# Side chains at the interface of a minibinder and an HTH protein

The starting design is a 77-residue minibinder set against an HTH cro/C1-type domain-containing protein from Bacillota. All structures here are computational predictions, and every outcome is calculated from the modelled interface rather than measured.

Target sequence: MPIRIRLKEILADRNMSQRELARLMQVRPNTINRLCQDNVTTAFFDTLEHICRTLDISLHELLVMEDE

Starting binder: SRLLRKLRRLLRRVQRIRRRGEPVSPAVMQEFIDLMAEFHRAMPGGPIRLFPSPDQKKPLSPETTIHFLELYIKAAQ

A model of the two together, with the target as the first chain:
């Protein structure tokens, strides 16, 4: 029962590039790019929290269960 | 199951911490990390694996900790 990261979708909805988010968070673009891959299997807690604060979203908006 | 009971107990603890306006203590954060490790051992092909970053200096907020616990409880059911 996989948990999926909706970051790619959220960025598309906001017309925001991965590079722009990386700049706002002061992280390397690869950090954001990795989280947008279809096969991502790991993530750091603090990175996810930082994304939520930067985009003003809840963690439940960012992480969803696939079997809904 | 025993894992689900542990997750729910920790969730209730962190909810009380949030209501009191307190930060998540290092001890509570360590319990959370240990429980996630137990979860991943029990479900090796399961949901995305979440870890503290190598340079994480402060515990997660109570709100964030609650959200992670809720996701793991749902995954454990």
């Amino acid at each position: 029962m996989p948990i999926r990261i909706r970051l790619k979708e959220i960025l598309a909805d906001r017309n925001m590039s991965q590079r722009e988010l990386a700049r706002l968070m002061q992280v390397r673009p690869n950090t954001i790019n990795r989280l947008c891959q279809d096969n991502v299997t790991t993530a750091f807690f603090d990175t996810l929290e930082h994304i939520c604060r930067t985009l003003d979203i809840s963690l439940h908006e960012l992480l969803v269960m696939e079997d809904e | 199951s025993r894992l689900l009971r542990k997750l729910r107990r920790l969730l209730r603890r962190v909810q009380r911490i949030r209501r009191r306006g307190e930060p998540v203590s290092p001890a509570v954060m360590q319990e959370f990390i240990d429980l996630m490790a137990e979860f991943h051992r029990a479900m090796p092909g399961g949901p995305i694996r979440l870890f503290p970053s190598p340079d994480q200096k402060k515990p997660l907020s109570p709100e964030t900790t609650i959200h992670f616990l809720e996701l793991y409880i749902k995954a454990a059911q």

The binder lays a short strand, R49 to F51, alongside the target, forming backbone hydrogen bonds with target T41, A43 and F45. Binder M29, F32, L50, P52, L60 and F68 gather around target F45. The loop before the strand meets the target's N-terminal segment, while the loop after it passes over target F44 and D46. The binder's helix 3 lies across target E49, L59, H60, L63 and M65.

Each round mutates the parent, meaning the best design so far, and is compared with it.

## Round 1: L50→F + F68→V

In the L50→F + F68→V variant, the predicted interaction with the target is preserved. On the binder's strand, F50 keeps leucine's contacts with target A43 and F45 and adds L48 and L63. In helix 3, V68 retains target F45 but gives up L48, L59 and L63. The new ring may fill space that the old one vacates. The parent is unchanged.

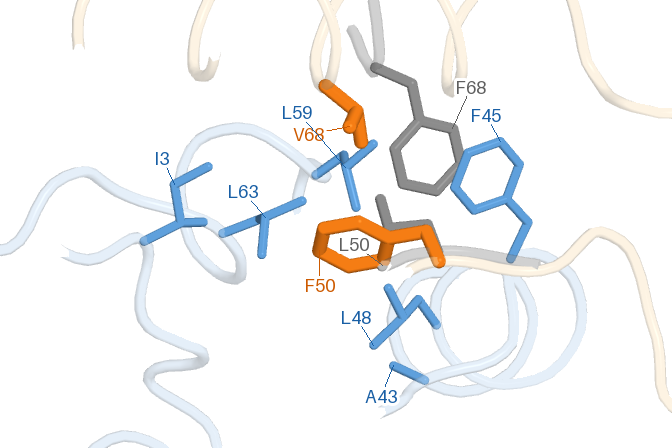
L50→F + F68→V, with old side chains in gray, new ones in orange, and target residues including F45, L48 and L63 in blue. Dashes in these pictures mark polar contacts in a single prediction; a bond that most other predictions lack is treated as absent in the text.

## Round 2: K74→R

With K74→R, the binder is predicted to grip the target better. Lysine and arginine both rest against target M65 from helix 3, and both are positively charged. Arginine's broad guanidinium group may cover the methionine more fully, though the contacts alone do not explain the gain. R74 is carried forward.

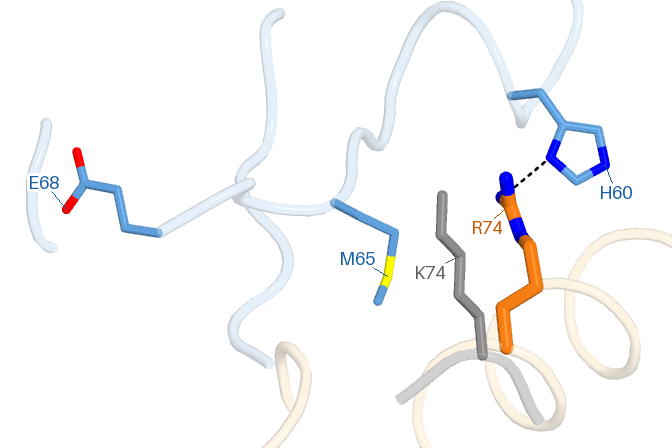
K74→R beside target H60, M65 and E68.

## Round 3: F51→Q

As for F51→Q, the binder ends up binding better in the model. This strand position keeps its backbone hydrogen bonds to target A43 and F45 and its contact with F44, but leaves T42. Binder L71 also picks up target M65. The strand pairing needs no ring here, and a polar side chain may suit the edge of the interface. Q51 joins the parent.

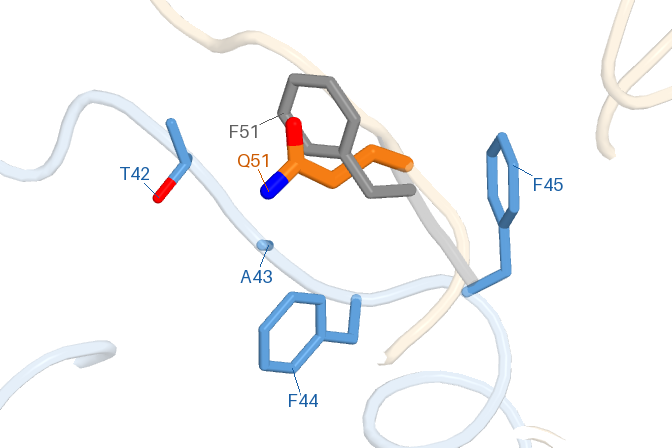
F51→Q alongside target T42, A43, F44 and F45.

## Round 4: S53→Y

The S53→Y change hurts predicted binding. In the loop after the strand, serine touches target F44 and hydrogen-bonds to D46, whereas tyrosine leans on both without the bond. Binder Q51 and Y72 gain contacts, but Q56 loses target D46, E70 loses target H60, and L71 loses target I3. The added bulk probably fails to repay the lost polar interactions, and S53 stays.

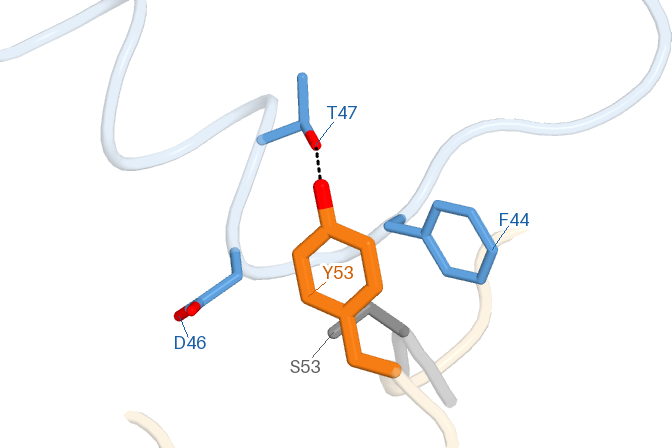
S53→Y near target F44, D46 and T47.

## Round 5: A75→L

In the A75→L variant, the modelled interaction is strengthened. Alanine, near the end of helix 3, reaches only target M65. Leucine extends to target M1 and I3 as well, plausibly covering nonpolar surface that a methyl group leaves open. L75 is kept.

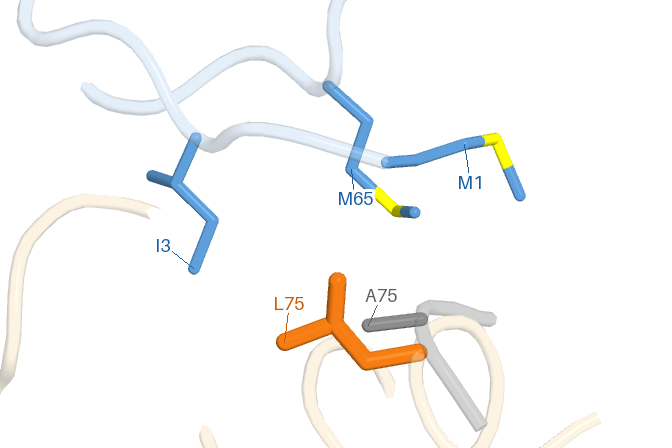
A75→L with target M1, I3 and M65.

## Round 6: F32→L

With F32→L, the binder is expected to grip the target far worse. Both side chains meet target F45 from helix 2. Binder M29 gains a contact with that ring, while binder F68 loses target L63. These modest shifts hardly explain so large a drop, but leucine may be a poor substitute for the fit between aromatic rings. The parent retains F32.

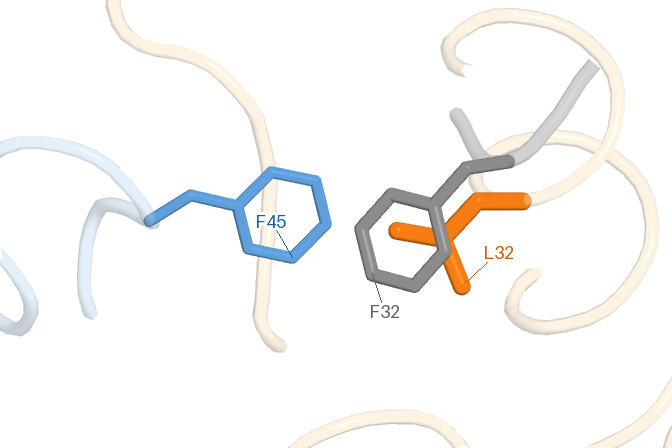
F32→L next to target F45.

## Round 7: L50→Y + L60→M

After L50→Y + L60→M, predicted binding ends up far worse. In this parent, the strand's L50 touches only target F45, and tyrosine adds target I3, A43, L48 and L63. In the loop, M60 keeps target F45 but loses E49, and binder M36 also parts from target F45.

Phenylalanine was tolerated at position 50 alongside the small V68, so crowding against binder F68 or burial of the tyrosine hydroxyl could be the trouble. The methionine may also contribute. Neither mutation is kept.

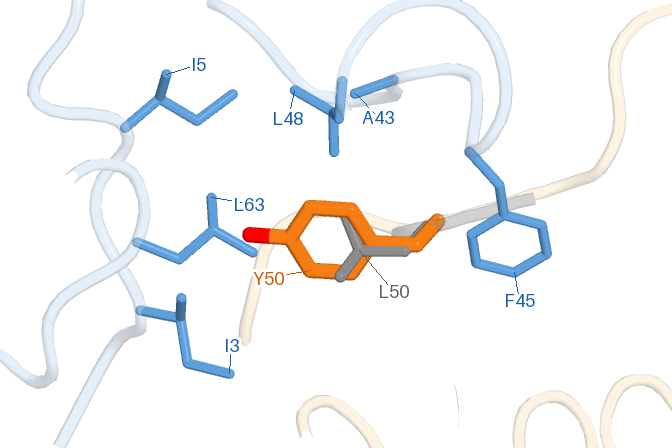
L50→Y among target I3, I5, A43, F45, L48 and L63.

## Round 8: R49→Y

The R49→Y change is computed to hurt binding. The strand's backbone hydrogen bonds to target T41 and A43 persist, tyrosine adds a contact with target T42, and binder L75 reaches target P2. The contacts do not account for the decline; arginine's charge or flexibility may matter. R49 remains.

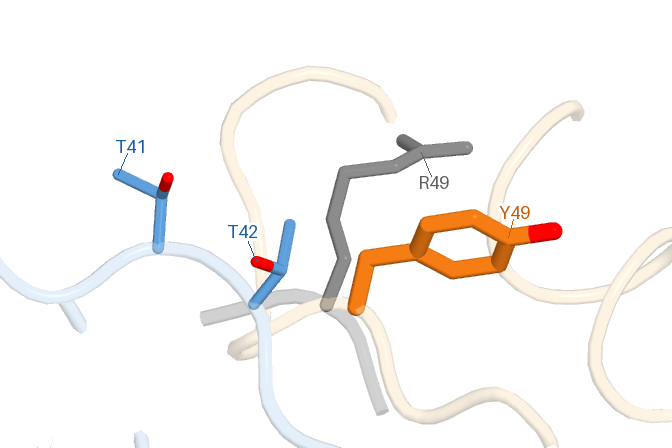
R49→Y beside target T41 and T42.

## Round 9: R49→A + F68→V

In the R49→A + F68→V variant, the predicted interaction is weakened. Alanine maintains the strand pairing, but V68 again holds only target F45, abandoning L48, L59 and L63. Binder M36 loses target F45, and binder L60 loses target E49. With no ring at position 50 to compensate, a gap may open, although removing the arginine could also cost something. The parent stands.

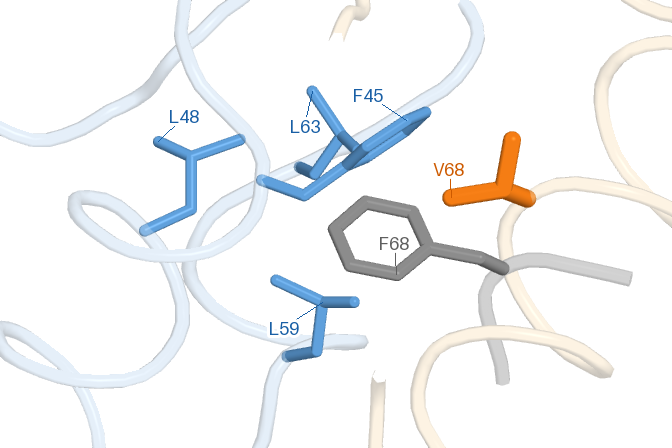
F68→V with target F45, L48, L59 and L63.

## Round 10: H67→E

With H67→E, the modelled binder grips the target better. Like histidine, this helix 3 glutamate lies against target L59 and H60, but it also hydrogen-bonds to their backbone. Those residues begin a target helix, where free backbone NH groups typically welcome an oxygen acceptor. This seems to outweigh the loss of binder S53's backbone bond to target D46 and binder F68's contact with target L63. E67 enters the parent.

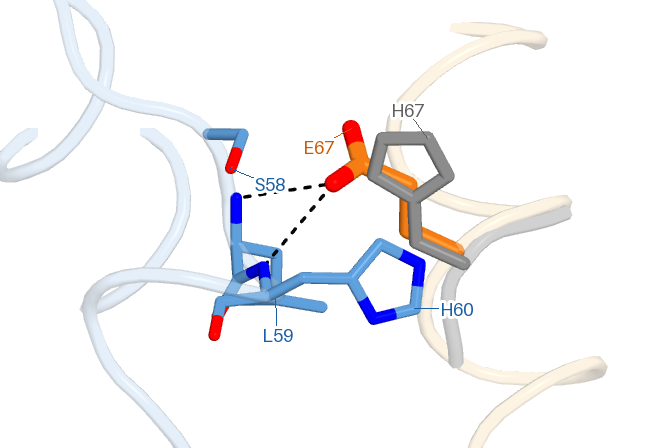
H67→E at target S58, L59 and H60.

## Round 11: L71→S

As for L71→S, the design ends up with worse computed binding. Leucine spans target I3, L63 and M65 from helix 3, while serine reaches only M65. Binder P47 and F68 regain target P2 and L63, respectively, but a small polar residue probably leaves this hydrophobic patch poorly covered. L71 is retained.

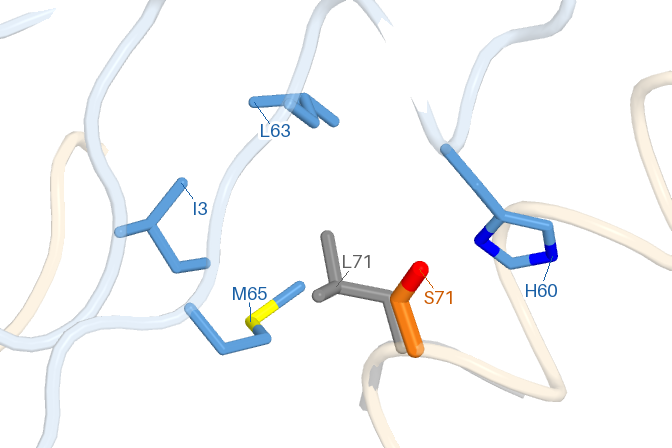
L71→S with target I3, H60, L63 and M65.

## Round 12: S53→H + S61→H

The S53→H + S61→H change is neutral for predicted binding. Both positions lie in the loop leading to helix 3. Binder H53 still touches target F44 but loses the hydrogen bond to D46. Binder H61 keeps its backbone bond to target E49 and trades the side-chain bond for packing and hydrogen bonding with target R53. Gains and losses may cancel, and both serines stay.

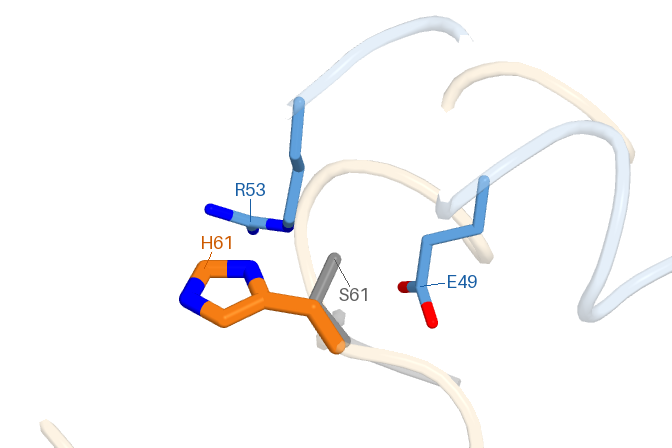
S61→H near target E49 and R53.

## Round 13: E67→K

In the E67→K variant, the computed interaction is weakened. Lysine still lies against target L59 and H60, but the hydrogen bonds to their backbone disappear. Its ammonium group cannot accept such bonds, and positive charge is likely unwelcome at the start of a helix. The parent keeps E67.

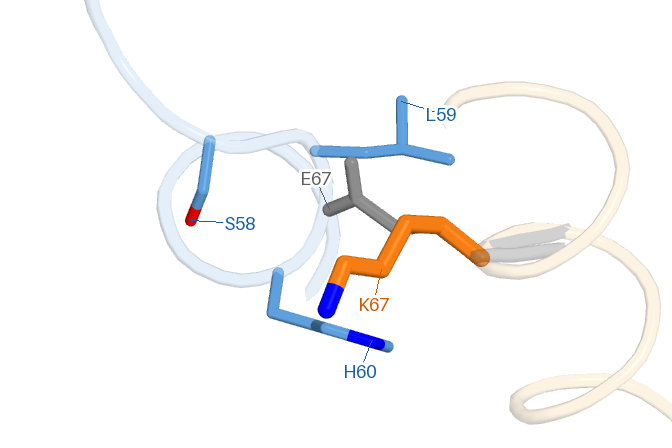
E67→K at target S58, L59 and H60.

## Round 14: E70→Q

With E70→Q, the binder is predicted to grip the target about the same. Either side chain hydrogen-bonds from helix 3 to target H60, suggesting that this contact does not depend on a negative charge. E70 stays in place.

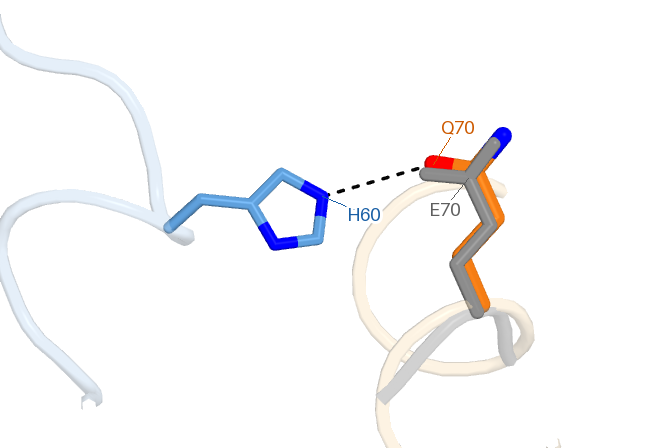
E70→Q beside target H60.

## Round 15: G46→V + E67→Q

After G46→V + E67→Q, the binder ends up binding better in the model. In the loop before the strand, glycine has no consistent target contact, and valine just grazes target I3. Q67 still rests on target L59 and H60 but bonds only to the backbone of L59.

Nearby, binder P47 gains target P2, and binder I48 exchanges target T41 for I3. Binder S53 also recovers its backbone bond to target D46. Valine may steady the loop, though this round alone cannot separate the mutations. Both are carried forward.

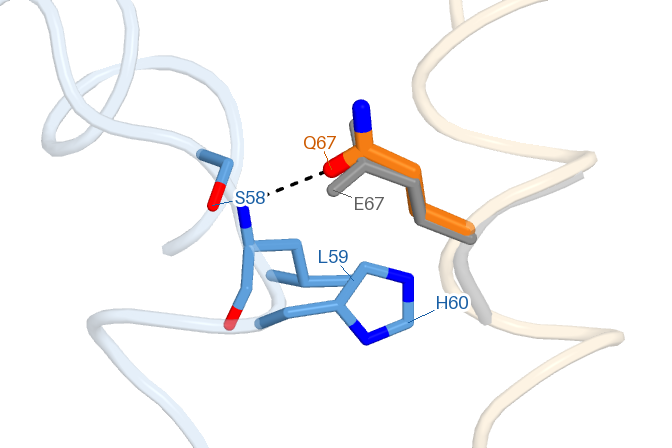
E67→Q at target S58, L59 and H60.

## Round 16: I33→T + Q67→E

The I33→T + Q67→E change is neutral for modelled binding. Position 33 in helix 2 makes no lasting target contact as either residue. Glutamate at 67 reproduces glutamine's packing against target L59 and H60 and its bond to the L59 backbone, consistent with the unchanged outcome. Neither mutation is adopted.

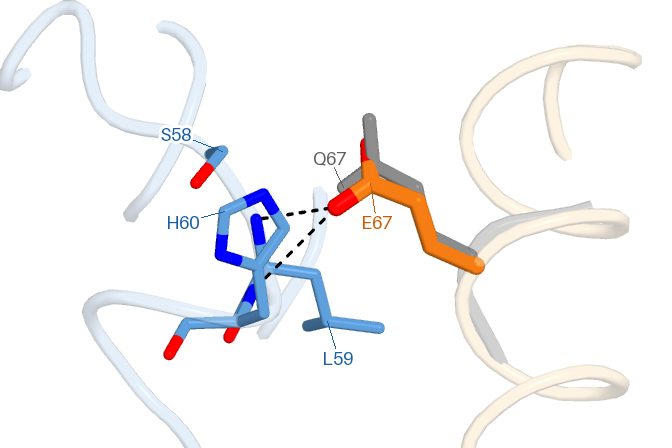
Q67→E near target S58, L59 and H60.

## Round 17: Q67→E

In the variant with Q67→E alone, the predicted interaction is preserved. The contacts with target L59 and H60 again match, so an accepting oxygen seems to matter more than charge. This variant also differs from the parent of round 15 only by G46→V, which points to valine as the likely source of that round's gain. Q67 remains.

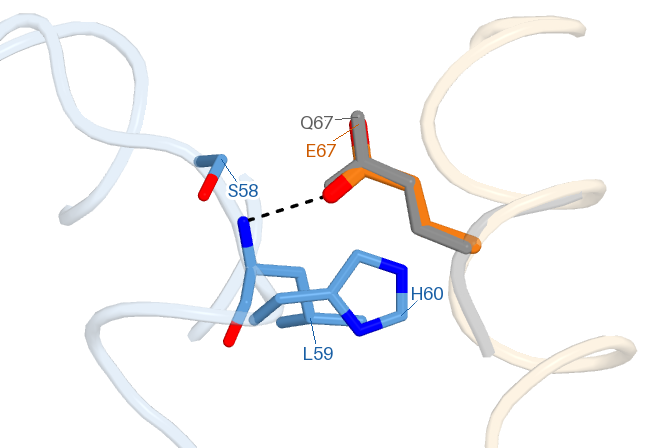
Q67→E with target S58, L59 and H60.

## The resulting design

The best design overall is the round 15 variant, which carries G46→V + F51→Q + H67→Q + K74→R + A75→L. It is predicted to bind far better than the start, and its interface is modelled with confidence.

Final binder: SRLLRKLRRLLRRVQRIRRRGEPVSPAVMQEFIDLMAEFHRAMPGVPIRLQPSPDQKKPLSPETTIQFLELYIRLAQ

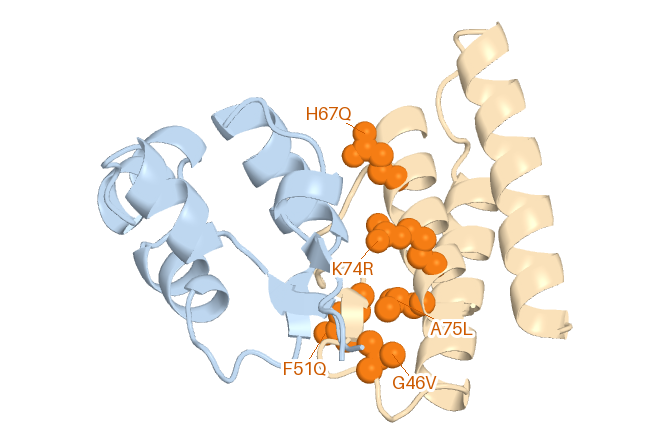
The whole final complex, with the target in pale blue, the binder in pale orange, and side chains that differ from the start as orange spheres.

## What this target wants from a binder

The predictions favor a strand at binder positions 49 to 51 paired with the target backbone, beside a closely fitted hydrophobic cluster around target F45. Binder F32, M36, L50, L60 and F68 line that cluster, with phenylalanine strongly preferred over leucine at 32. Positions 50 and 68 appear to share space, and a phenylalanine at either is tolerated with a smaller partner at the other. Along the strand, arginine is favored at 49 and glutamine at 51, and valine at 46 probably helps the preceding loop.

On helix 3, the models favor leucines at 71 and 75 over the patch around target I3, L63 and M65, with arginine at 74. Binder position 67 does best with glutamate or glutamine, which can accept a hydrogen bond from the backbone of target L59. Either also serves at binder position 70. In the loop, a small serine at binder position 53 suits target D46.

The predictions argue against lysine at binder position 67, serine at 71, and tyrosine at 49 or 53. They also disfavor the combinations L50→Y + L60→M and R49→A + F68→V. Reaching more of the target is not enough by itself, as a side chain also seems to need the size and polarity that its site can accommodate.